# Mutating a nanobody against a DUF3791 protein

The target is a small bacterial protein containing a DUF3791 domain. The site is mostly helical, mixing hydrophobic and aromatic side chains with charged ones.

Target sequence: MKTTKPDYGLNEIEFAIFCIENIATSLNKDSVETYDILKTTGILDEYILPCYDVLHTQGKDYIINDIIELMKRKGVEERSDKV

Starting nanobody: QVQLVETGGGLVQAGGSLRLSCAASGNNFRILVMGWYRQAPGKQRELVAAILRRGSTYYADSVQGRFTISRDNAKNAVYLQMNSLTPEDTAVYFCNALILDEDGGGPLSHYWGQGTQVTVSS

Here is the predicted structure of the unmutated complex.
């Protein structure tokens, strides 16, 4: 398949940008660094974009905090818990 | 890997009820999102209901108040209670899950069931 898979529209991409910018603000990180983390962990491509239909209907604080928690878990899960 | 097994579809009279079940089986996984989509003949697939890992739910406007999604974490299962069914609810219903490998080495992955037919006769 030569197109993006899945096939995302402007609404999904704008939602992704909204998430990246709000997460960056919440974590006091720049947006490029935040994007790189979300991309590397798979959260952007496997959660934020594909689940737009569910996620965009939830409150801002809920979604931003949910993604931040997933970022922490994904990093810890990849390297095994040290705590 | 993870497999989703859907049950509970069938034929029902308008005004009736059905309960769909979707169980995820496999090793070393955690479910982040589970939900139900449906596709009627000649229509695009639409999201019906979903439940997030922290318990928040979503319902399409067309089913709000009639359908209830619930989860049993011990069984890795999600259920869709469908009440007050109408012929417009006739569709193939698909379970979907976003899954994290507990080992932390694998990617986040989406899984789909094969679908279960729900037919509501007038």
């Amino acid at each position: 398949m030569k197109t993006t898979k899945p096939d995302y529209g402007l609404n999904e991409i704008e939602f992704a940008i909204f998430c990246i910018e709000n997460i960056a603000t919440s974590l006091n990180k720049d947006s490029v660094e935040t994007y790189d983390i979300l991309k590397t962990t798979g959260i952007l491509d496997e959660y934020i974009l594909p689940c737009y239909d569910v996620l965009h209907t939830q409150g801002k604080d809920y979604i931003i905090n949910d993604i931040i928690e997933l970022m922490k878990r994904k990093g810890v899960e990849e390297r095994s818990d040290k705590v | 890997q993870v497999q989703l097994v859907e049950t509970g579809g069938g034929l029902v009279q308008a005004g009736g009820s059905l309960r769909l079940s979707c169980a995820a089986s496999g090793n070393n996984f955690r479910i982040l999102v589970m939900g139900w989509y449906r596709q009627a003949p000649g229509k695009q697939r639409e999201l019906v209901a979903a439940i997030l890992r922290r318990g928040s739910t979503y319902y399409a406007d067309s089913v709000q108040g009639r359908f209830t999604i619930s989860r049993d974490n011990a069984k890795n299962a999600v259920y869709l209670q469908m009440n007050s069914l109408t012929p417009e609810d006739t569709a193939v219903y698909f379970c979907n899950a976003l899954i994290l490998d507990e080992d932390g080495g694998g990617p986040l992955s989406h899984y789909w069931g094969q679908g279960t037919q729900v037919t509501v006769s007038s």

Residues are numbered sequentially along each chain, not by an antibody scheme. Every structure and binding effect described here is computed; none is measured.

In the starting model, the nanobody's CDR1 lies against target Tyr47, Leu70 and Arg73. CDR2 covers target Val54, Gln58 and Tyr62 and forms salt bridges with Asp66 and Glu69, while CDR3 reaches the target's Ile43, Glu46, Tyr47 and Lys74. A script picks the mutations, always applying them to the best design so far.

## Round 1: R30E, L100N, G106L and H110L

R30E, L100N, G106L and H110L together score below the starting design. Binder Arg30 and Leu100 had rested against target Arg73, the Gly106 backbone had hydrogen-bonded to target Lys74, and His110 to the target's Glu46 backbone. The variant cannot be placed reliably, and no single mutation can be blamed.

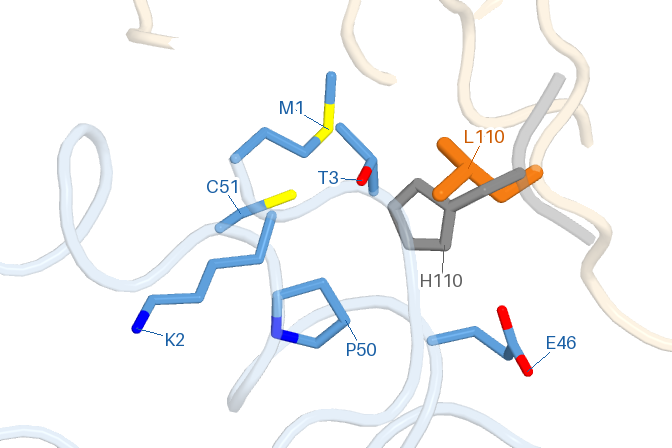
H110L near target Glu46, Pro50 and Cys51, with the old side chain gray, the new one orange and target residues blue. Here and below, any dashes link polar atoms that lie close in one sampled model; the text counts only contacts that most of the models share.

## Round 2: Y58D

Y58D is inferior by the score. Binder Tyr58 lay against target Val54 and Thr57. The new binding mode is uncertain, but aspartate gives up the ring and brings a negative charge near target Asp53, both plausible costs.

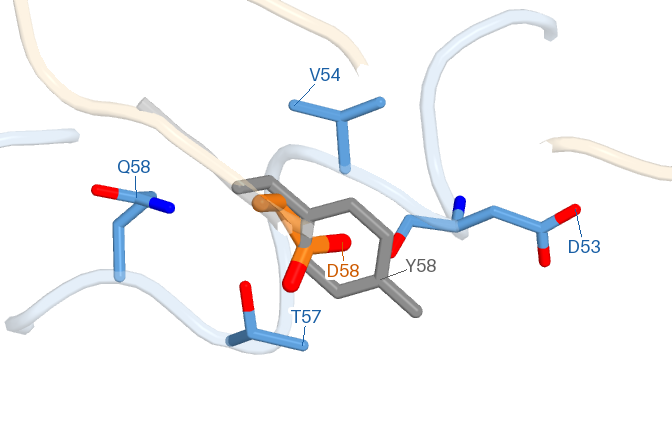
Y58D beside target Asp53, Val54, Thr57 and Gln58.

## Round 3: L98F

L98F is predicted to stabilize the complex greatly and becomes the best design so far. In CDR3, Leu98 touched target Glu46 and Tyr47; phenylalanine keeps Tyr47 and reaches Pro50 and Cys51. Binder Leu32 also gains target Tyr47, and binder Val33 gains target Cys51 and Val54. The larger ring seems to fill this nonpolar patch well enough to outweigh the loss of binder His110's hydrogen bond.

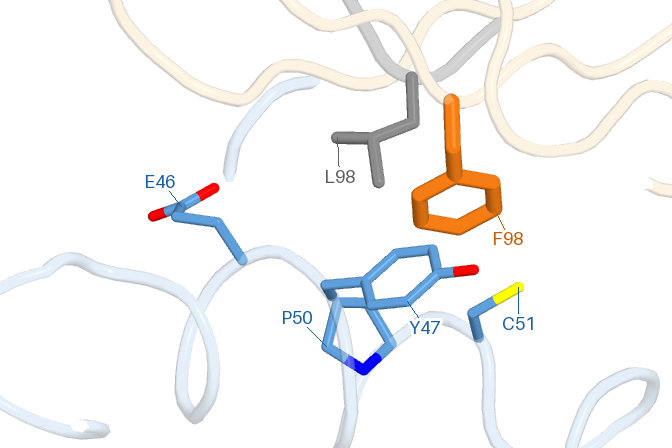
L98F among target Glu46, Tyr47, Pro50 and Cys51.

## Round 4: L108R

With L108R, the design scores far below the best so far. Binder Leu108 nestled among target Ile43, Glu46, Tyr47 and Leu70. No dependable model emerges for arginine, whose charge probably suits this largely hydrophobic spot poorly.

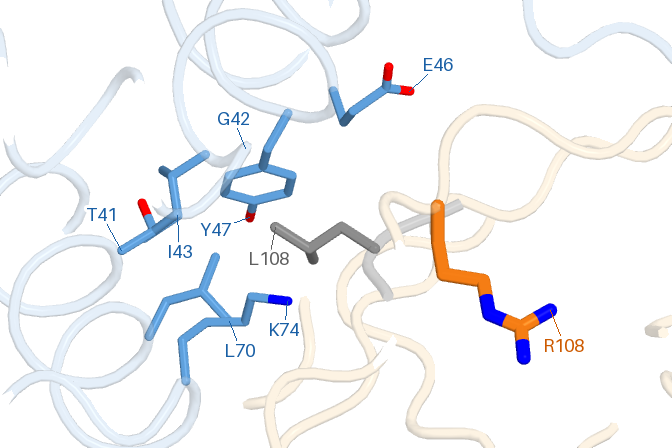
L108R, overlaid on the earlier pose, near target Ile43, Glu46, Tyr47 and Leu70.

## Round 5: R30Y, L32W, L52P and F98E

Combining R30Y, L32W, L52P and F98E is predicted to destabilize the complex severely. Binder Leu32 had met target Tyr47 and Leu70, and binder Leu52 target Val54, Gln58 and Tyr62. With the new placement unresolved, tryptophan's bulk, proline's backbone constraint and a charge replacing Phe98 are all suspects.

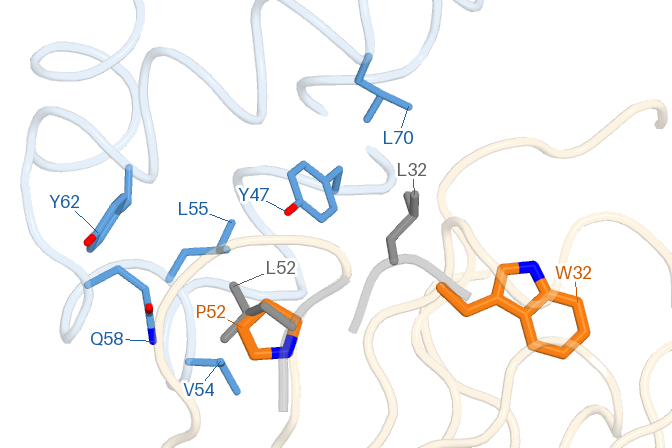
L52P and L32W with target Tyr47, Val54, Gln58, Tyr62 and Leu70.

## Round 6: S56G

S56G scores below the best design so far. Binder Ser56 hydrogen-bonded to target Gln58 and leaned on Tyr62, whereas glycine only grazes Gln58. Losing that small polar side chain is the likely cost, though binder His110 also slips off target Pro50.

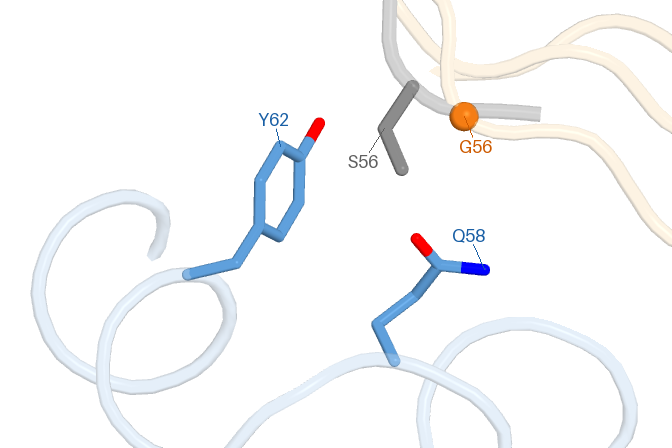
S56G next to target Gln58 and Tyr62.

## Round 7: L52Q and Y58F

The pair L52Q and Y58F is far inferior by the score, and its binding geometry is unclear. Glutamine puts a polar amide where binder Leu52 covered target Val54 and Tyr62, while phenylalanine strips the hydroxyl from binder Tyr58, beside target Thr57. Either could matter.

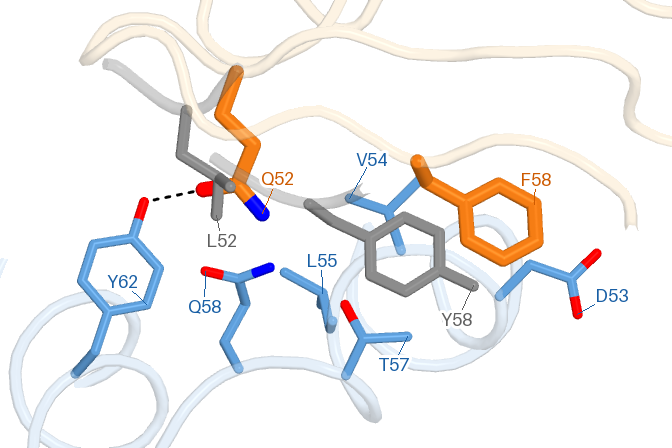
L52Q and Y58F near target Val54, Thr57, Gln58 and Tyr62.

## Round 8: R30Y

R30Y leaves the score essentially unchanged and is not kept. Binder Arg30 sat close to the like charge of target Arg73; tyrosine instead lies against that residue and hydrogen-bonds to it. The chemistry looks friendlier, so the contacts do not explain the tie.

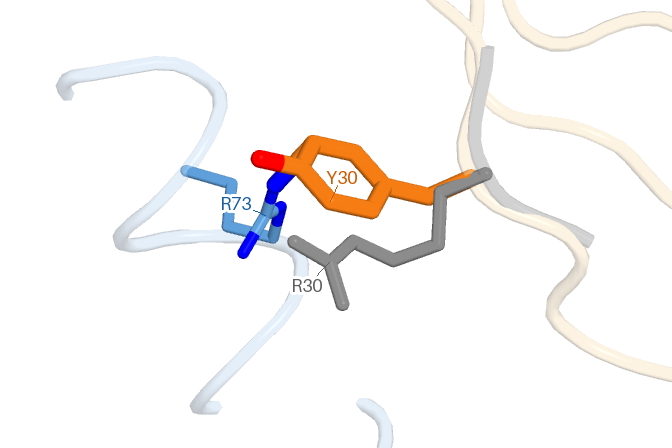
R30Y beside target Arg73.

## Round 9: L52I and Y111I

L52I with Y111I is predicted to destabilize the complex markedly. Isoleucine keeps binder position 52 hydrophobic but branches nearer the backbone, which may fit worse between target Val54 and Tyr62. Binder Tyr111 had touched target Met1. Without a trustworthy model, neither explanation can be favored.

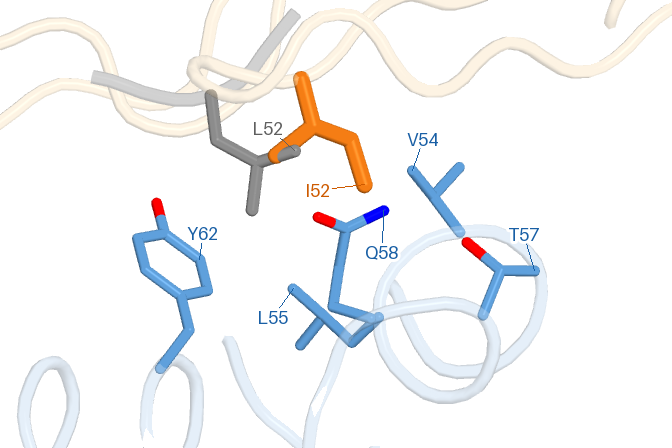
L52I among target Val54, Leu55, Gln58 and Tyr62.

## Round 10: S56G and G106F

Together, S56G and G106F score far below the best design so far, with no settled binding mode. The binder again loses the serine that bonds to target Gln58. A bulky ring at 106 may add to the damage by disturbing the loop whose backbone bonded to target Lys74.

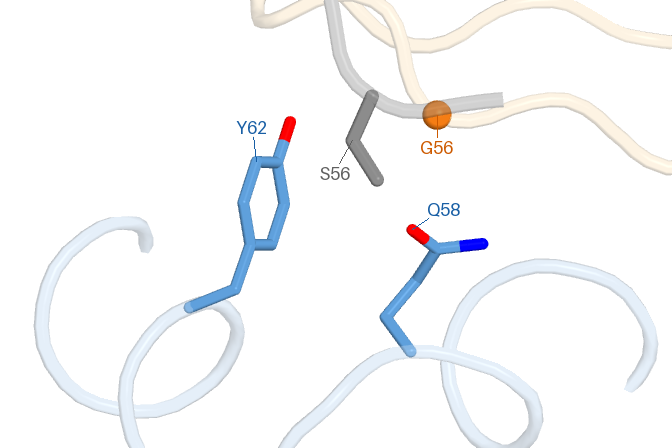
S56G with target Gln58 and Tyr62.

## Round 11: E102Y

E102Y proves far inferior by the score. Binder Glu102, in CDR3, had no persistent contact with the target, and the variant cannot be positioned with confidence. The contacts offer no explanation.

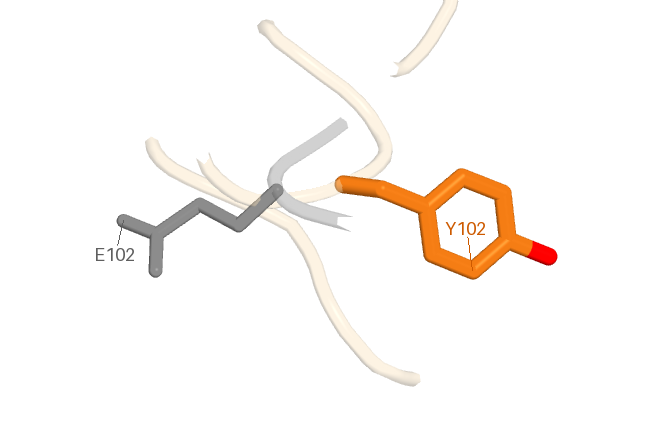
E102Y, with no target residue close enough to draw.

## Round 12: F98T and G105P

F98T plus G105P is predicted to destabilize the complex. Threonine keeps target Tyr47 and hydrogen-bonds to the Glu46 backbone, but no longer covers Pro50 and Cys51. Binder position 105 only brushes the target before and after. Binder Leu108 and His110 gain hydrogen bonds too, yet these apparently cannot replace the ring, although proline may share the blame.

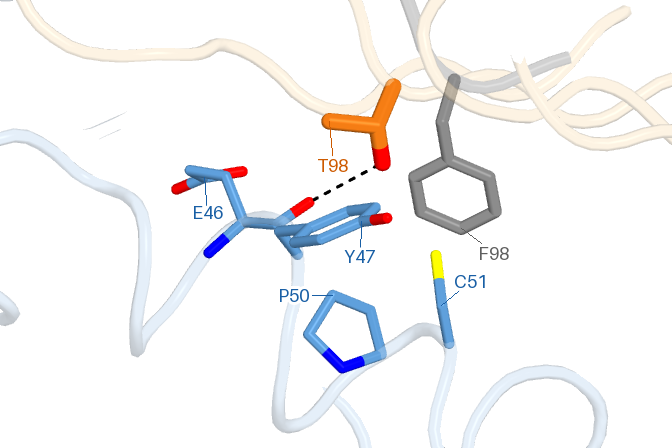
F98T among target Glu46, Tyr47, Pro50 and Cys51.

## Round 13: Y58R, F98G, G105P and L108G

Y58R, F98G, G105P and L108G score far below the best design so far. No convincing complex is modelled. The glycines erase the binder's Phe98 and Leu108 side chains, both of which touched target Tyr47, a likely cost that cannot be separated from the other mutations.

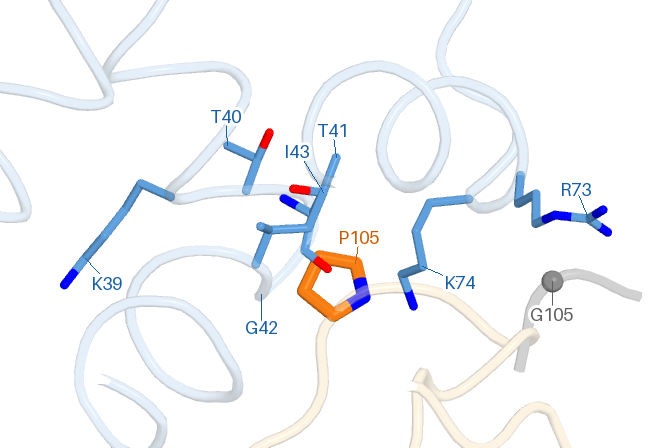
G105P, overlaid on the earlier pose, near target Ile43, Arg73 and Lys74.

## Round 14: V33R and R53N

The combination of V33R and R53N is far inferior by the score. Binder Val33 sat against target Tyr47, Cys51 and Val54, and binder Arg53 formed salt bridges with target Asp66 and Glu69. The new arrangement is uncertain, but the pair probably adds charge to a nonpolar patch while removing it from an acidic one.

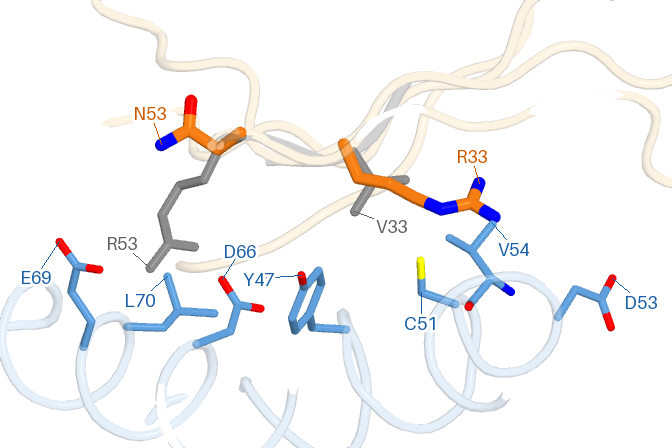
V33R and R53N, overlaid on the earlier pose, with target Tyr47, Cys51, Val54, Asp66 and Glu69.

## Round 15: S56G, L100I, E102Y and L108I

S56G, L100I, E102Y and L108I together score above the best design so far, and all are carried forward. Binder Ile108 keeps target Ile43, Glu46 and Tyr47, trades Leu70 for Lys74, and gains a backbone hydrogen bond to Glu46. Binder Gly56, Ile100 and Tyr102 make only glancing contact.

In CDR2, the backbones of binder Arg54 and Thr57 form new hydrogen bonds with target Tyr62 and Gln58, respectively. No mutation can be credited individually. S56G and E102Y each scored worse alone, so their effects may depend on context.

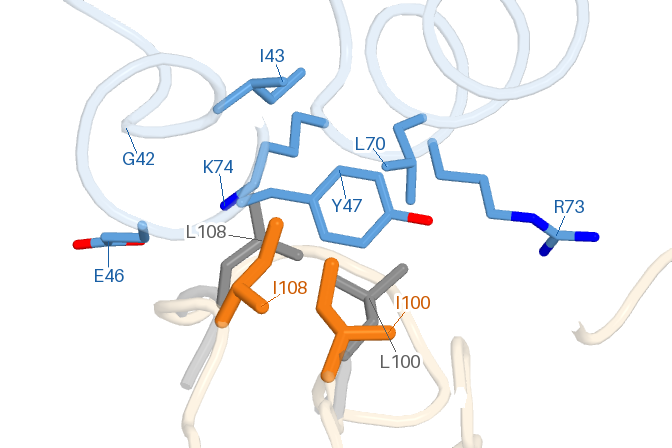
L108I and L100I near target Ile43, Glu46, Tyr47, Leu70, Arg73 and Lys74.

## Round 16: R54F and G56S

R54F with G56S is predicted to stabilize the complex further, and both are kept. Binder Phe54 preserves arginine's backbone hydrogen bond and contact with target Tyr62, and extends to Asp66. Restored Ser56 again bonds to target Gln58 and rests on Tyr62, while binder Arg53 regains a hydrogen bond to the target's Asp66 backbone. Round 6 suggests that serine helps, leaving phenylalanine's share unknown.

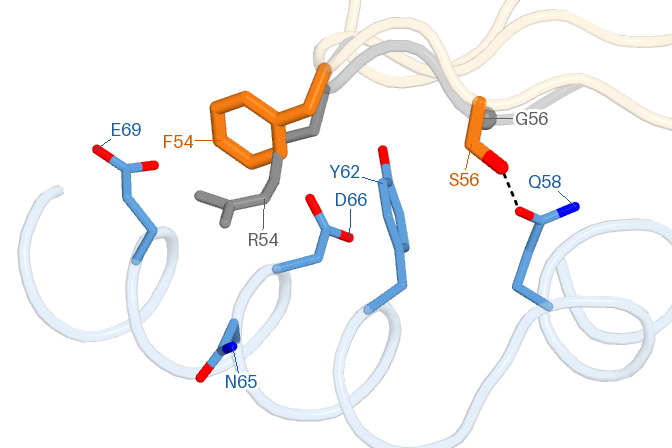
R54F and G56S beside target Gln58, Tyr62, Asp66 and Glu69.

## The resulting design

The round 16 design is the best overall. It carries R54F, L98F, L100I, E102Y and L108I, scores far above the start and has a confidently predicted interface.

Final nanobody: QVQLVETGGGLVQAGGSLRLSCAASGNNFRILVMGWYRQAPGKQRELVAAILRFGSTYYADSVQGRFTISRDNAKNAVYLQMNSLTPEDTAVYFCNAFIIDYDGGGPISHYWGQGTQVTVSS

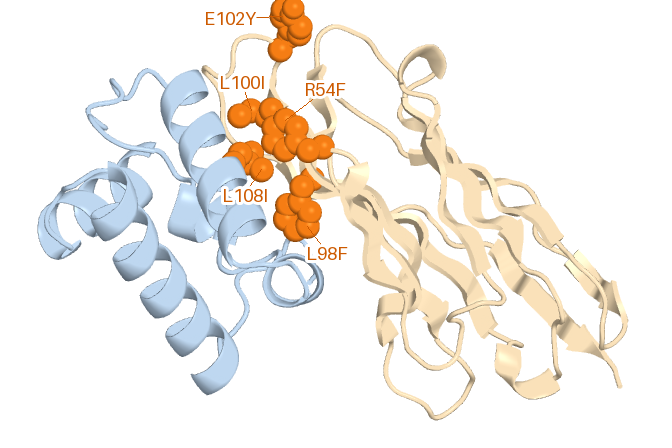
The final complex, with the target pale blue, the binder pale orange and side chains that differ from the start as orange spheres.

## What this target wants

The predictions favor hydrophobic coverage around target Tyr47, Pro50, Cys51 and Val54. Phenylalanine at binder position 98 has the clearest support, flanked by Leu32, Val33 and a leucine or isoleucine at 108.

In CDR2, they favor Ser56 bonding to target Gln58 and Tyr58 against target Thr57. With less direct evidence, they also favor Leu52 and Phe54 against target Tyr62, and a positive Arg53 facing target Asp66 and Glu69. Binder position 30 tolerates arginine or tyrosine.

The predictions argue against arginine at binder position 108 and aspartate at 58. Combinations that shrink Phe98, replace Leu52 or enlarge Gly106 also score worse, though the individual causes remain uncertain. Extra hydrogen bonds do not by themselves guarantee stronger predicted binding.